# Reshaping a nanobody against an ADF-H domain protein

A methionine on a helix marks the centre of this site on the target, an ADF-H domain-containing protein from Pentapetalae. A valine and two arginines lie close by. The binder is a nanobody (VHH). Every structure described here, and every gain, loss or tie, is a computational estimate rather than a measurement.

Target sequence: MAVHDDCKLRFQDLKSKRSYRFILFKIEQQQVVVDKLGEPTESYDDFMASFPADECRYAVYDFDFTTEENCQKSKIYFVAWSPDTSRVRMKMVYASSKDRFKRELDGIQVELQATDPSEMSLDIVKTRAL

Starting nanobody: EVQLVESGGGLVQPGGSLRLSCAASGFTSSYKSMSWVRQAPGKGLEWVATIEFETDGTDYVDSVQGRFTISRDNAKKSLYLQMNSLRAEDTAVYYCARLKFLMTPSPFIVEKRGQGTLVTVSS

Predicted structure:
Amino acid sequence: MAVHDDCKLRFQDLKSKRSYRFILFKIEQQQVVVDKLGEPTESYDDFMASFPADECRYAVYDFDFTTEENCQKSKIYFVAWSPDTSRVRMKMVYASSKDRFKRELDGIQVELQATDPSEMSLDIVKTRAL
Amino acid sequence: EVQLVESGGGLVQPGGSLRLSCAASGFTSSYKSMSWVRQAPGKGLEWVATIEFETDGTDYVDSVQGRFTISRDNAKKSLYLQMNSLRAEDTAVYYCARLKFLMTPSPFIVEKRGQGTLVTVSS
Repeated sequence: MAVHDDCKLRFQDLKSKRSYRFILFKIEQQQVVVDKLGEPTESYDDFMASFPADECRYAVYDFDFTTEENCQKSKIYFVAWSPDTSRVRMKMVYASSKDRFKRELDGIQVELQATDPSEMSLDIVKTRAL
Repeated sequence: EVQLVESGGGLVQPGGSLRLSCAASGFTSSYKSMSWVRQAPGKGLEWVATIEFETDGTDYVDSVQGRFTISRDNAKKSLYLQMNSLRAEDTAVYYCARLKFLMTPSPFIVEKRGQGTLVTVSS
């Protein structure tokens, strides 16, 4: 499985420049490519709505939050999206490629796996930030 | 308790065909799909094929696509794997199985399987 150069470049823009709120990635022709770039003004609901109902995706999300001590912080989440209605062959491809792809994205702090939107709700994201 | 028994394995030459069977006892509507997995000598388990019971939709690993056909006979409570154009690399113990798919390095776990049936493809 190859990783297109844009994946690392856009991830670095998200991490270092905060140019994107999120990035979706997909596997095409045995290569991980950028699927969608989320603008900083897009909401978490916009992020969840970006996932296809019947295809797998990887994603990163730049989550901003305030600690109990009023400190502004962020954490970069990795989301492995594997809906029940996706093809088994594609579930296998994404599962086997995930760790190699994550190693290309330095700075991931939290991983979520989701088969439907309820498994990646904002409440879950907030809980995992603590 | 569900019990699964595979049969139909044997020795076959490259290019040959075999039909594997899996007899289920206690099989109920609680299963939504069934799969074949295989284990080549010295290797881990490999997913081969799945059939979805509601839709009869099928899916296969790339190396067997177009050569293997998974099917079932609900009246006989049986699962089948028709294997055509067999190759040396298809040599393995084959299991019919109930799987749970995960997005981890081991992309599925085996919730139930039989004892397996050996397929050897050799000249």

Numbering runs sequentially along each chain, without an antibody scheme. At the start, the binder's framework Trp47 and CDR3 residues Phe101, Pro107 and Phe108 surround that methionine, Met92. Binder Met103 lies against target Ala80, Ser82, Tyr94, Ala95 and Lys98. Binder Asp59 and Asp62 form salt bridges with target Arg87 and Arg89, respectively.

## F101S, M103N, P105L and P107V

With F101S, M103N, P105L and P107V in CDR3, the variant comes out far behind the start in the prediction. It cannot be placed reliably on the target. Phe101 had covered target Val88, Lys91 and Met92, so making both it and Met103 small and polar plausibly removes essential packing.

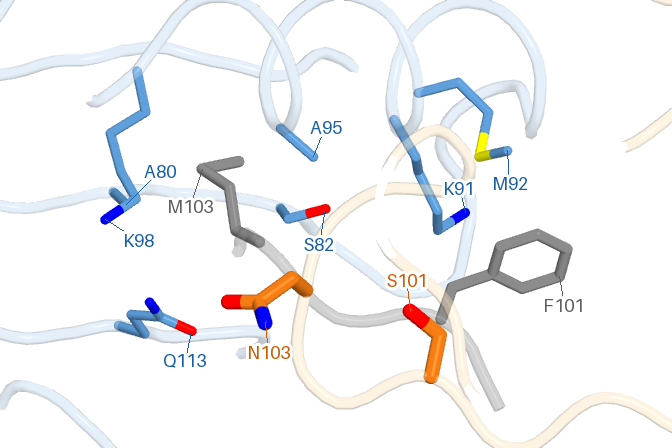
M103N and F101S are overlaid on the earlier pose, with old side chains gray, new ones orange and target residues, including Met92 and Ala95, blue. Here and below, any dashes link polar atoms that lie close in one sampled model; the discussion ignores those that don't recur across predictions.

## T58I and P107G

The modelled interaction gets stronger with T58I and P107G. In CDR2, Ile58 grazes target Arg87, where threonine made no stable contact. Gly107 trades proline's packing against target Met92 for light contact with Met92 and Ala95. Glycine's flexibility may let CDR3 settle better, though either substitution could be responsible. This becomes the current lead.

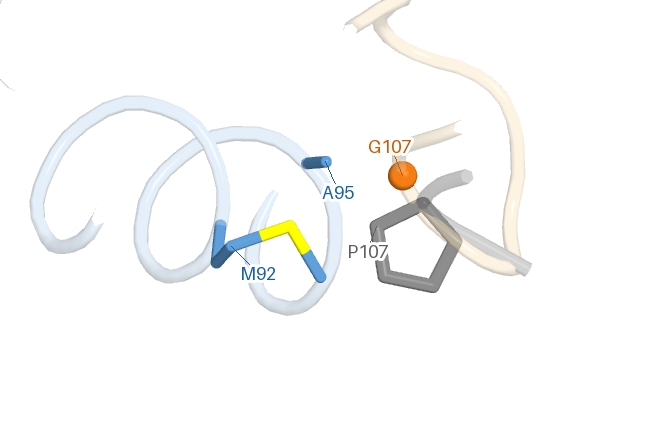
P107G appears beside target Met92 and Ala95.

## D59Q and M103T

Combining D59Q and M103T underperforms the current lead badly in silico, and no dependable pose emerges. Neutral glutamine cannot reproduce the salt bridge from CDR2 to target Arg87, and threonine probably lacks methionine's reach across its patch.

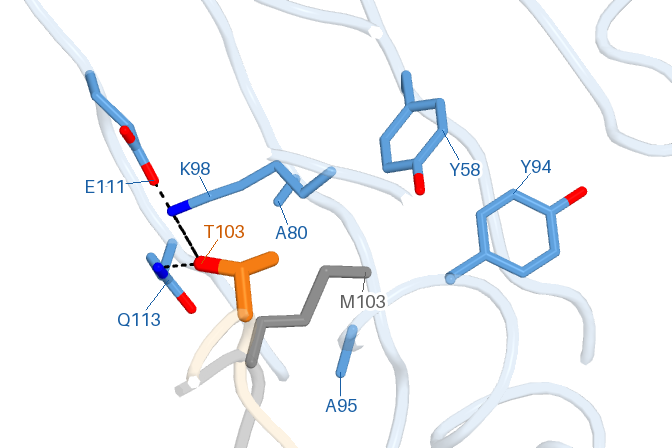
M103T is shown among target Ala80, Tyr94, Ala95, Lys98 and Gln113.

## T28I, L102T and E111L

T28I, L102T and E111L together come out ahead in the prediction and join the current lead. Binder positions 28 (CDR1) and 111 (CDR3) make no lasting target contact before or after, and Thr102 skims target Ala95 as leucine did. Binder Met103 even loses its backbone hydrogen bond to target Gln113. The contacts do not explain the gain.

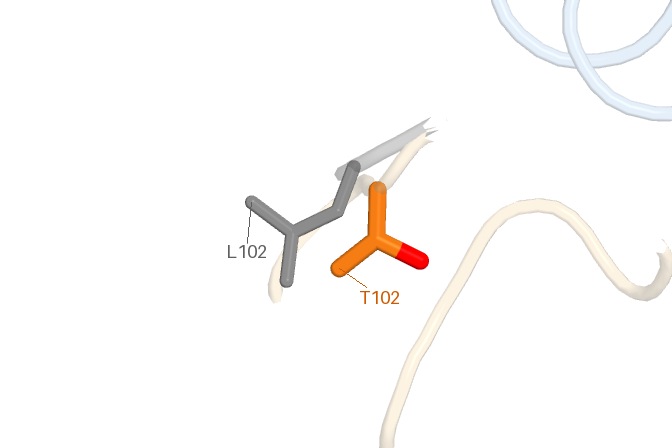
L102T is shown with no target residue near enough to draw.

## Y31W and E52D

Y31W and E52D leave the modelled interaction essentially unchanged, so neither is kept. Neither aromatic residue at CDR1 position 31 engages the target, and shortening the acid at CDR2 position 52 gives up only a faint contact with target Val88.

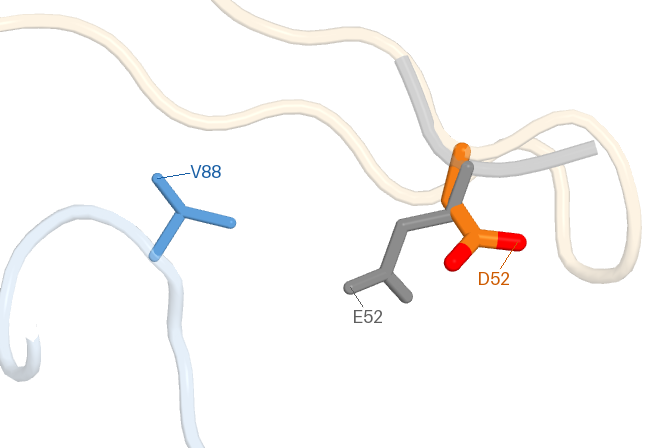
E52D appears near target Val88.

## M103Q and S106F

With M103Q and S106F, the modelled interaction gets much weaker. Gln103 hydrogen-bonds to the backbones of target Ala80 and Ala114 but loses methionine's packing against Tyr94, Ala95 and Lys98. Phe106, like serine, only brushes target Met92. Polar bonds seem a poor replacement for hydrophobic coverage here, although the phenylalanine may share the blame.

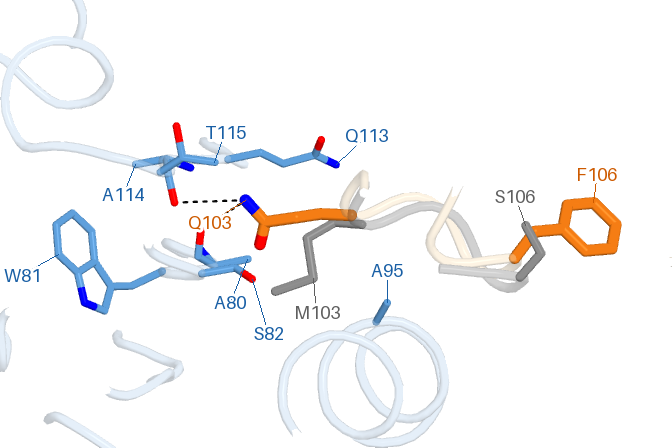
M103Q and S106F are shown with target Ala80, Ser82, Gln113 and Ala114.

## I28T, I58T, T102L and G107P

The reversions I28T, I58T, T102L and G107P fall far behind in the prediction. The first three hardly alter their own contacts. Pro107 regains its packing against target Met92 while binder Phe108 loses its own, suggesting a shifted loop. Only E111L separates this variant from the start, so it alone cannot deliver the current lead's advantage.

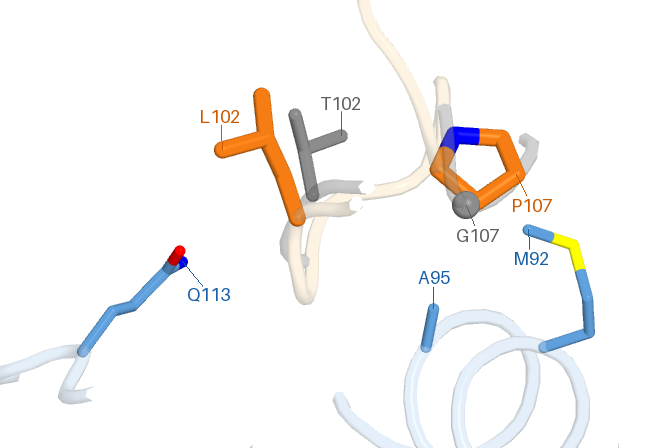
G107P and T102L appear with target Met92, Ala95 and Gln113.

## I28T, Y31W, I58P and G107P

A variant carrying I28T, Y31W, I58P and G107P underperforms by a wide margin in silico. The CDR1 positions stay out of contact. Pro58 makes a backbone hydrogen bond to target Arg87 and Pro107 rests against Met92, but binder Asp59 loses its bond to the backbone of target Arg89. The rigid prolines may strain their loops.

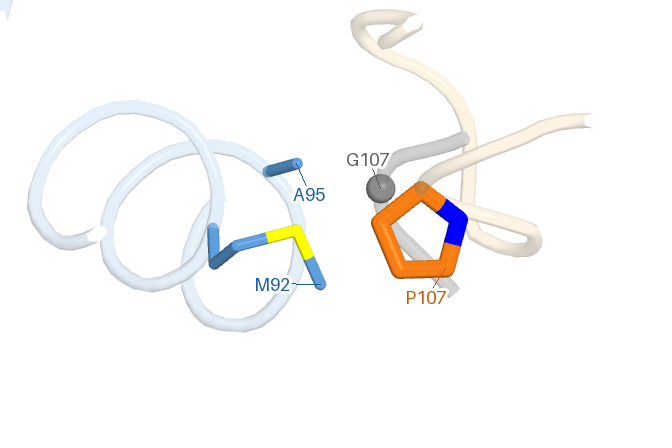
G107P is drawn beside target Met92 and Ala95.

## T50V, T102R and P105Y

The modelled interaction weakens with T50V, T102R and P105Y. Val50 in CDR2 meets target Val88 just as threonine did. Arg102 gains a salt bridge to target Glu119, while Tyr105 keeps a light touch on Ala95 but loses those on Ser96 and Asp99. Pairing charges costs hydration, so the bridge may add little.

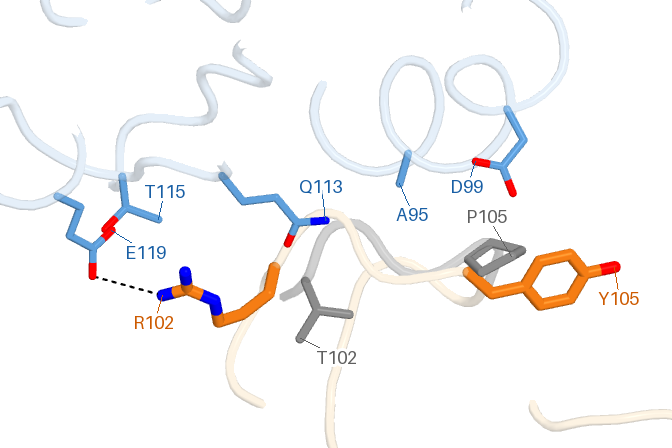
P105Y and T102R are shown with target Ala95, Asp99 and Glu119.

## I58E, T104I and G107Y

I58E, T104I and G107Y come out far behind in the prediction, leaving the binding geometry uncertain. The original residues only skimmed target Arg87, Met92 or Ala95. Extra CDR3 bulk may crowd the helix, but no reliable contacts are available to confirm this.

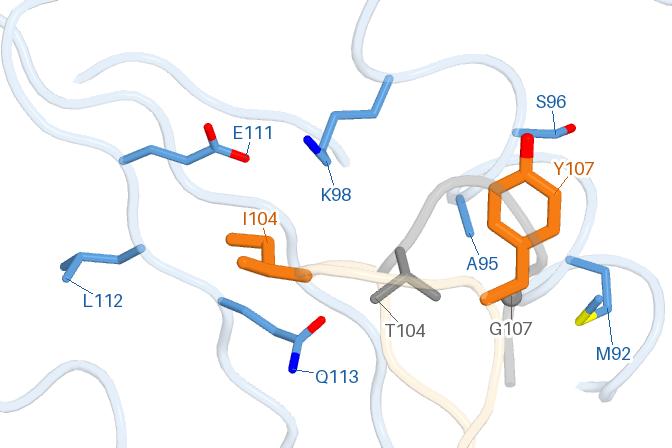
T104I and G107Y appear near target Met92, Ala95, Ser96 and Lys98.

## G57T, G107P and L111E

Together, G57T, G107P and L111E underperform in silico. Thr57 lies against target Arg87, which glycine did not engage, and binder Ile58 gains a backbone hydrogen bond to it. Pro107 presses on target Met92, binder Glu111 stays out of contact, and Asp59 loses its bond to target Arg89. The CDR3 reversions may outweigh the added CDR2 contacts.

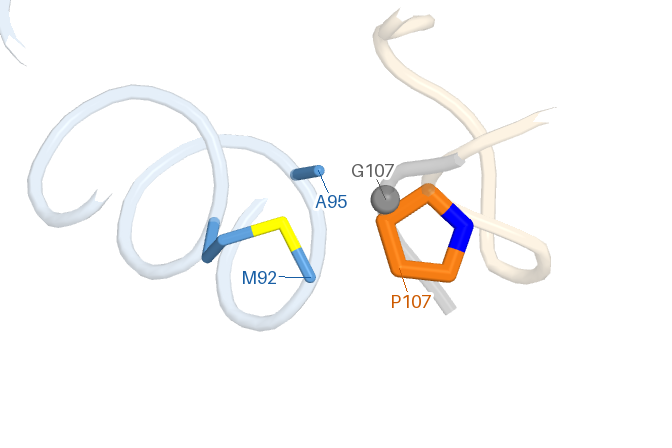
Target Met92 and Ala95 are shown next to G107P.

## D59E and P105Q

D59E with P105Q makes the modelled interaction weaker. Glu59 preserves the salt bridge to target Arg87 and the bonds to the Val88 and Arg89 backbones, but its packing shifts from Arg89 to Val88. Gln105 loses a marginal contact with target Asp99. The longer acid may fit less comfortably, or the loop may miss Pro105.

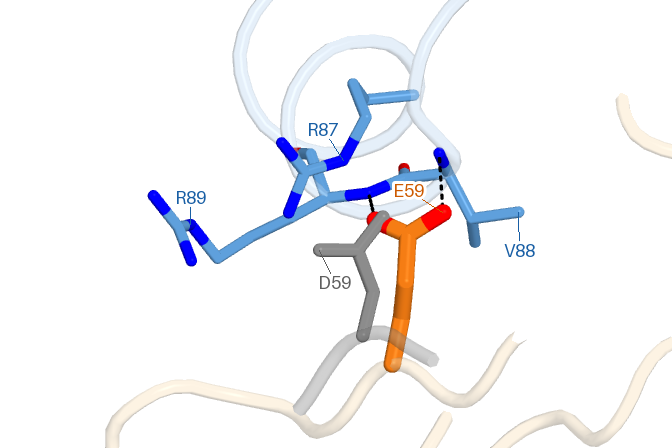
D59E is shown with target Arg87, Val88 and Arg89.

## G107P and L111E

The pair G107P and L111E lands far behind the current lead in the prediction. Proline again sits against target Met92 and binder Glu111 makes no stable contact, so the contacts offer no clear cause. The same pair does less badly with G57T added, which suggests that Thr57 helps in this background.

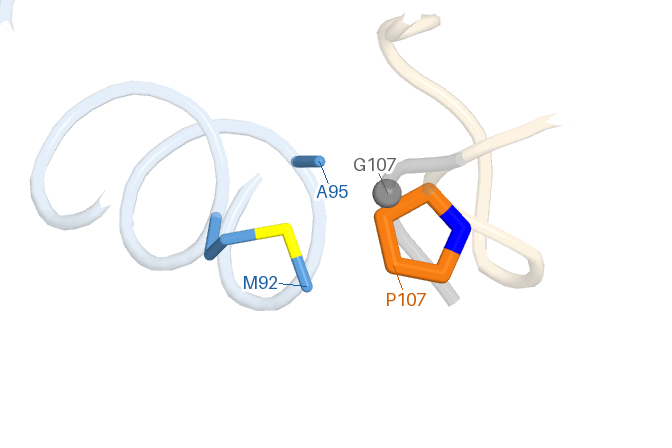
G107P appears alongside target Met92 and Ala95.

## Y31W, I58P, T102L and G107P

Y31W, I58P, T102L and G107P greatly weaken the modelled interaction. Trp31 remains out of contact, Pro58 and Leu102 keep light touches on target Arg87 and Ala95, and Pro107 leans on Met92. Binder Met103 regains its backbone bond to target Gln113, so loop restraint seems a likelier cause than lost contact.

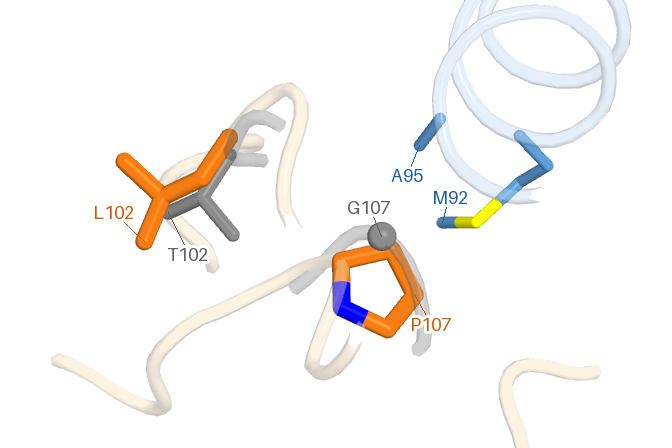
G107P and T102L are drawn near target Met92, Ala95 and Gln113.

## E52D, T55L, G57T and S106R

The variant with E52D, T55L, G57T and S106R outperforms the current lead in silico and replaces it. Two previously unengaged CDR2 positions now meet a target loop, Leu55 at Thr85 and Thr57 at Arg87. Binder Ile58 gains a backbone hydrogen bond to Arg87, while Asp59 loses its bond to target Arg89. Asp52 makes no stable contact, and Arg106 merely grazes target Met92. Broader CDR2 packing is the likeliest explanation.

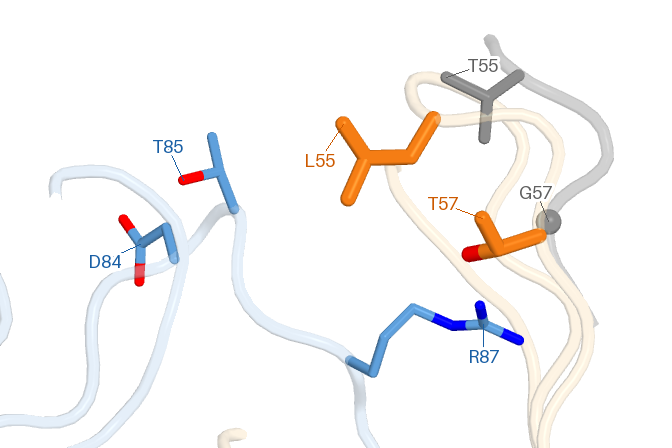
T55L and G57T are shown with target Asp84, Thr85 and Arg87.

## E54R, R106S and G107P

E54R, R106S and G107P come out behind in the prediction. CDR2 position 54 stays out of contact with either charge, Ser106 loses arginine's slight touch on target Met92, and Pro107 packs there once more. Reduced loop flexibility may again be the cost.

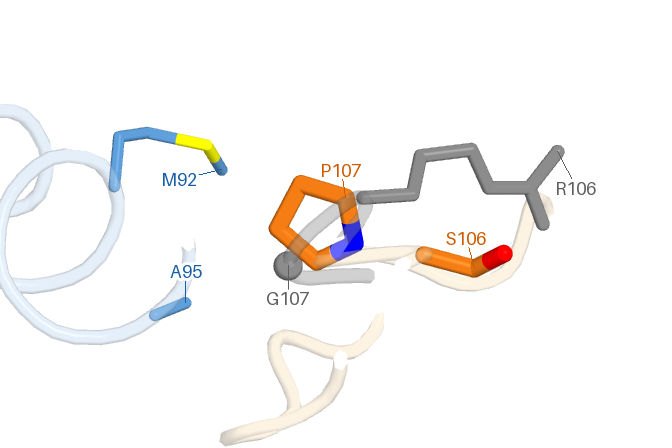
G107P and R106S appear beside target Met92 and Ala95.

## The resulting design and what the target favors

The best design carries T28I, E52D, T55L, G57T, T58I, L102T, S106R, P107G and E111L. It comes out far ahead of the start in the prediction, with a confidently modelled interface.

Final nanobody: EVQLVESGGGLVQPGGSLRLSCAASGFISSYKSMSWVRQAPGKGLEWVATIDFELDTIDYVDSVQGRFTISRDNAKKSLYLQMNSLRAEDTAVYYCARLKFTMTPRGFIVLKRGQGTLVTVSS

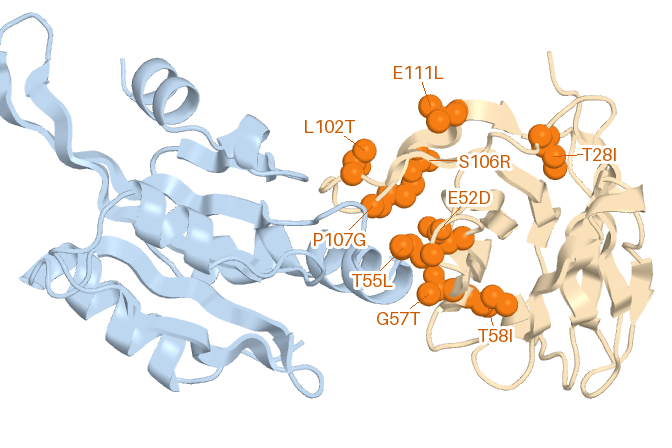
The final complex is shown with the target pale blue, the binder pale orange and side chains that differ from the start as orange spheres.

The predictions favor an aromatic cover for target Met92, supplied by binder Trp47, Phe101 and Phe108, with Trp47, Thr50 and Phe101 also meeting target Val88. They favor a long hydrophobic side chain at binder position 103. Every variant that makes it polar fares far worse, though each has other substitutions too.

Opposite target Arg87 and Arg89, the preferred design keeps Asp59 and Asp62, although the latter is never varied. Leu55 and Thr57 extend CDR2 onto target Thr85 and Arg87, with the clearer evidence for Thr57.

At binder position 107, the predictions favor glycine. Every variant restoring proline falls behind despite closer packing on Met92, although that substitution is never tested alone. Larger residues there, and proline at binder position 58, also appear only in losing combinations. Avoid trading hydrophobic coverage or loop freedom for extra polar contacts, which do not reliably strengthen the modelled interaction.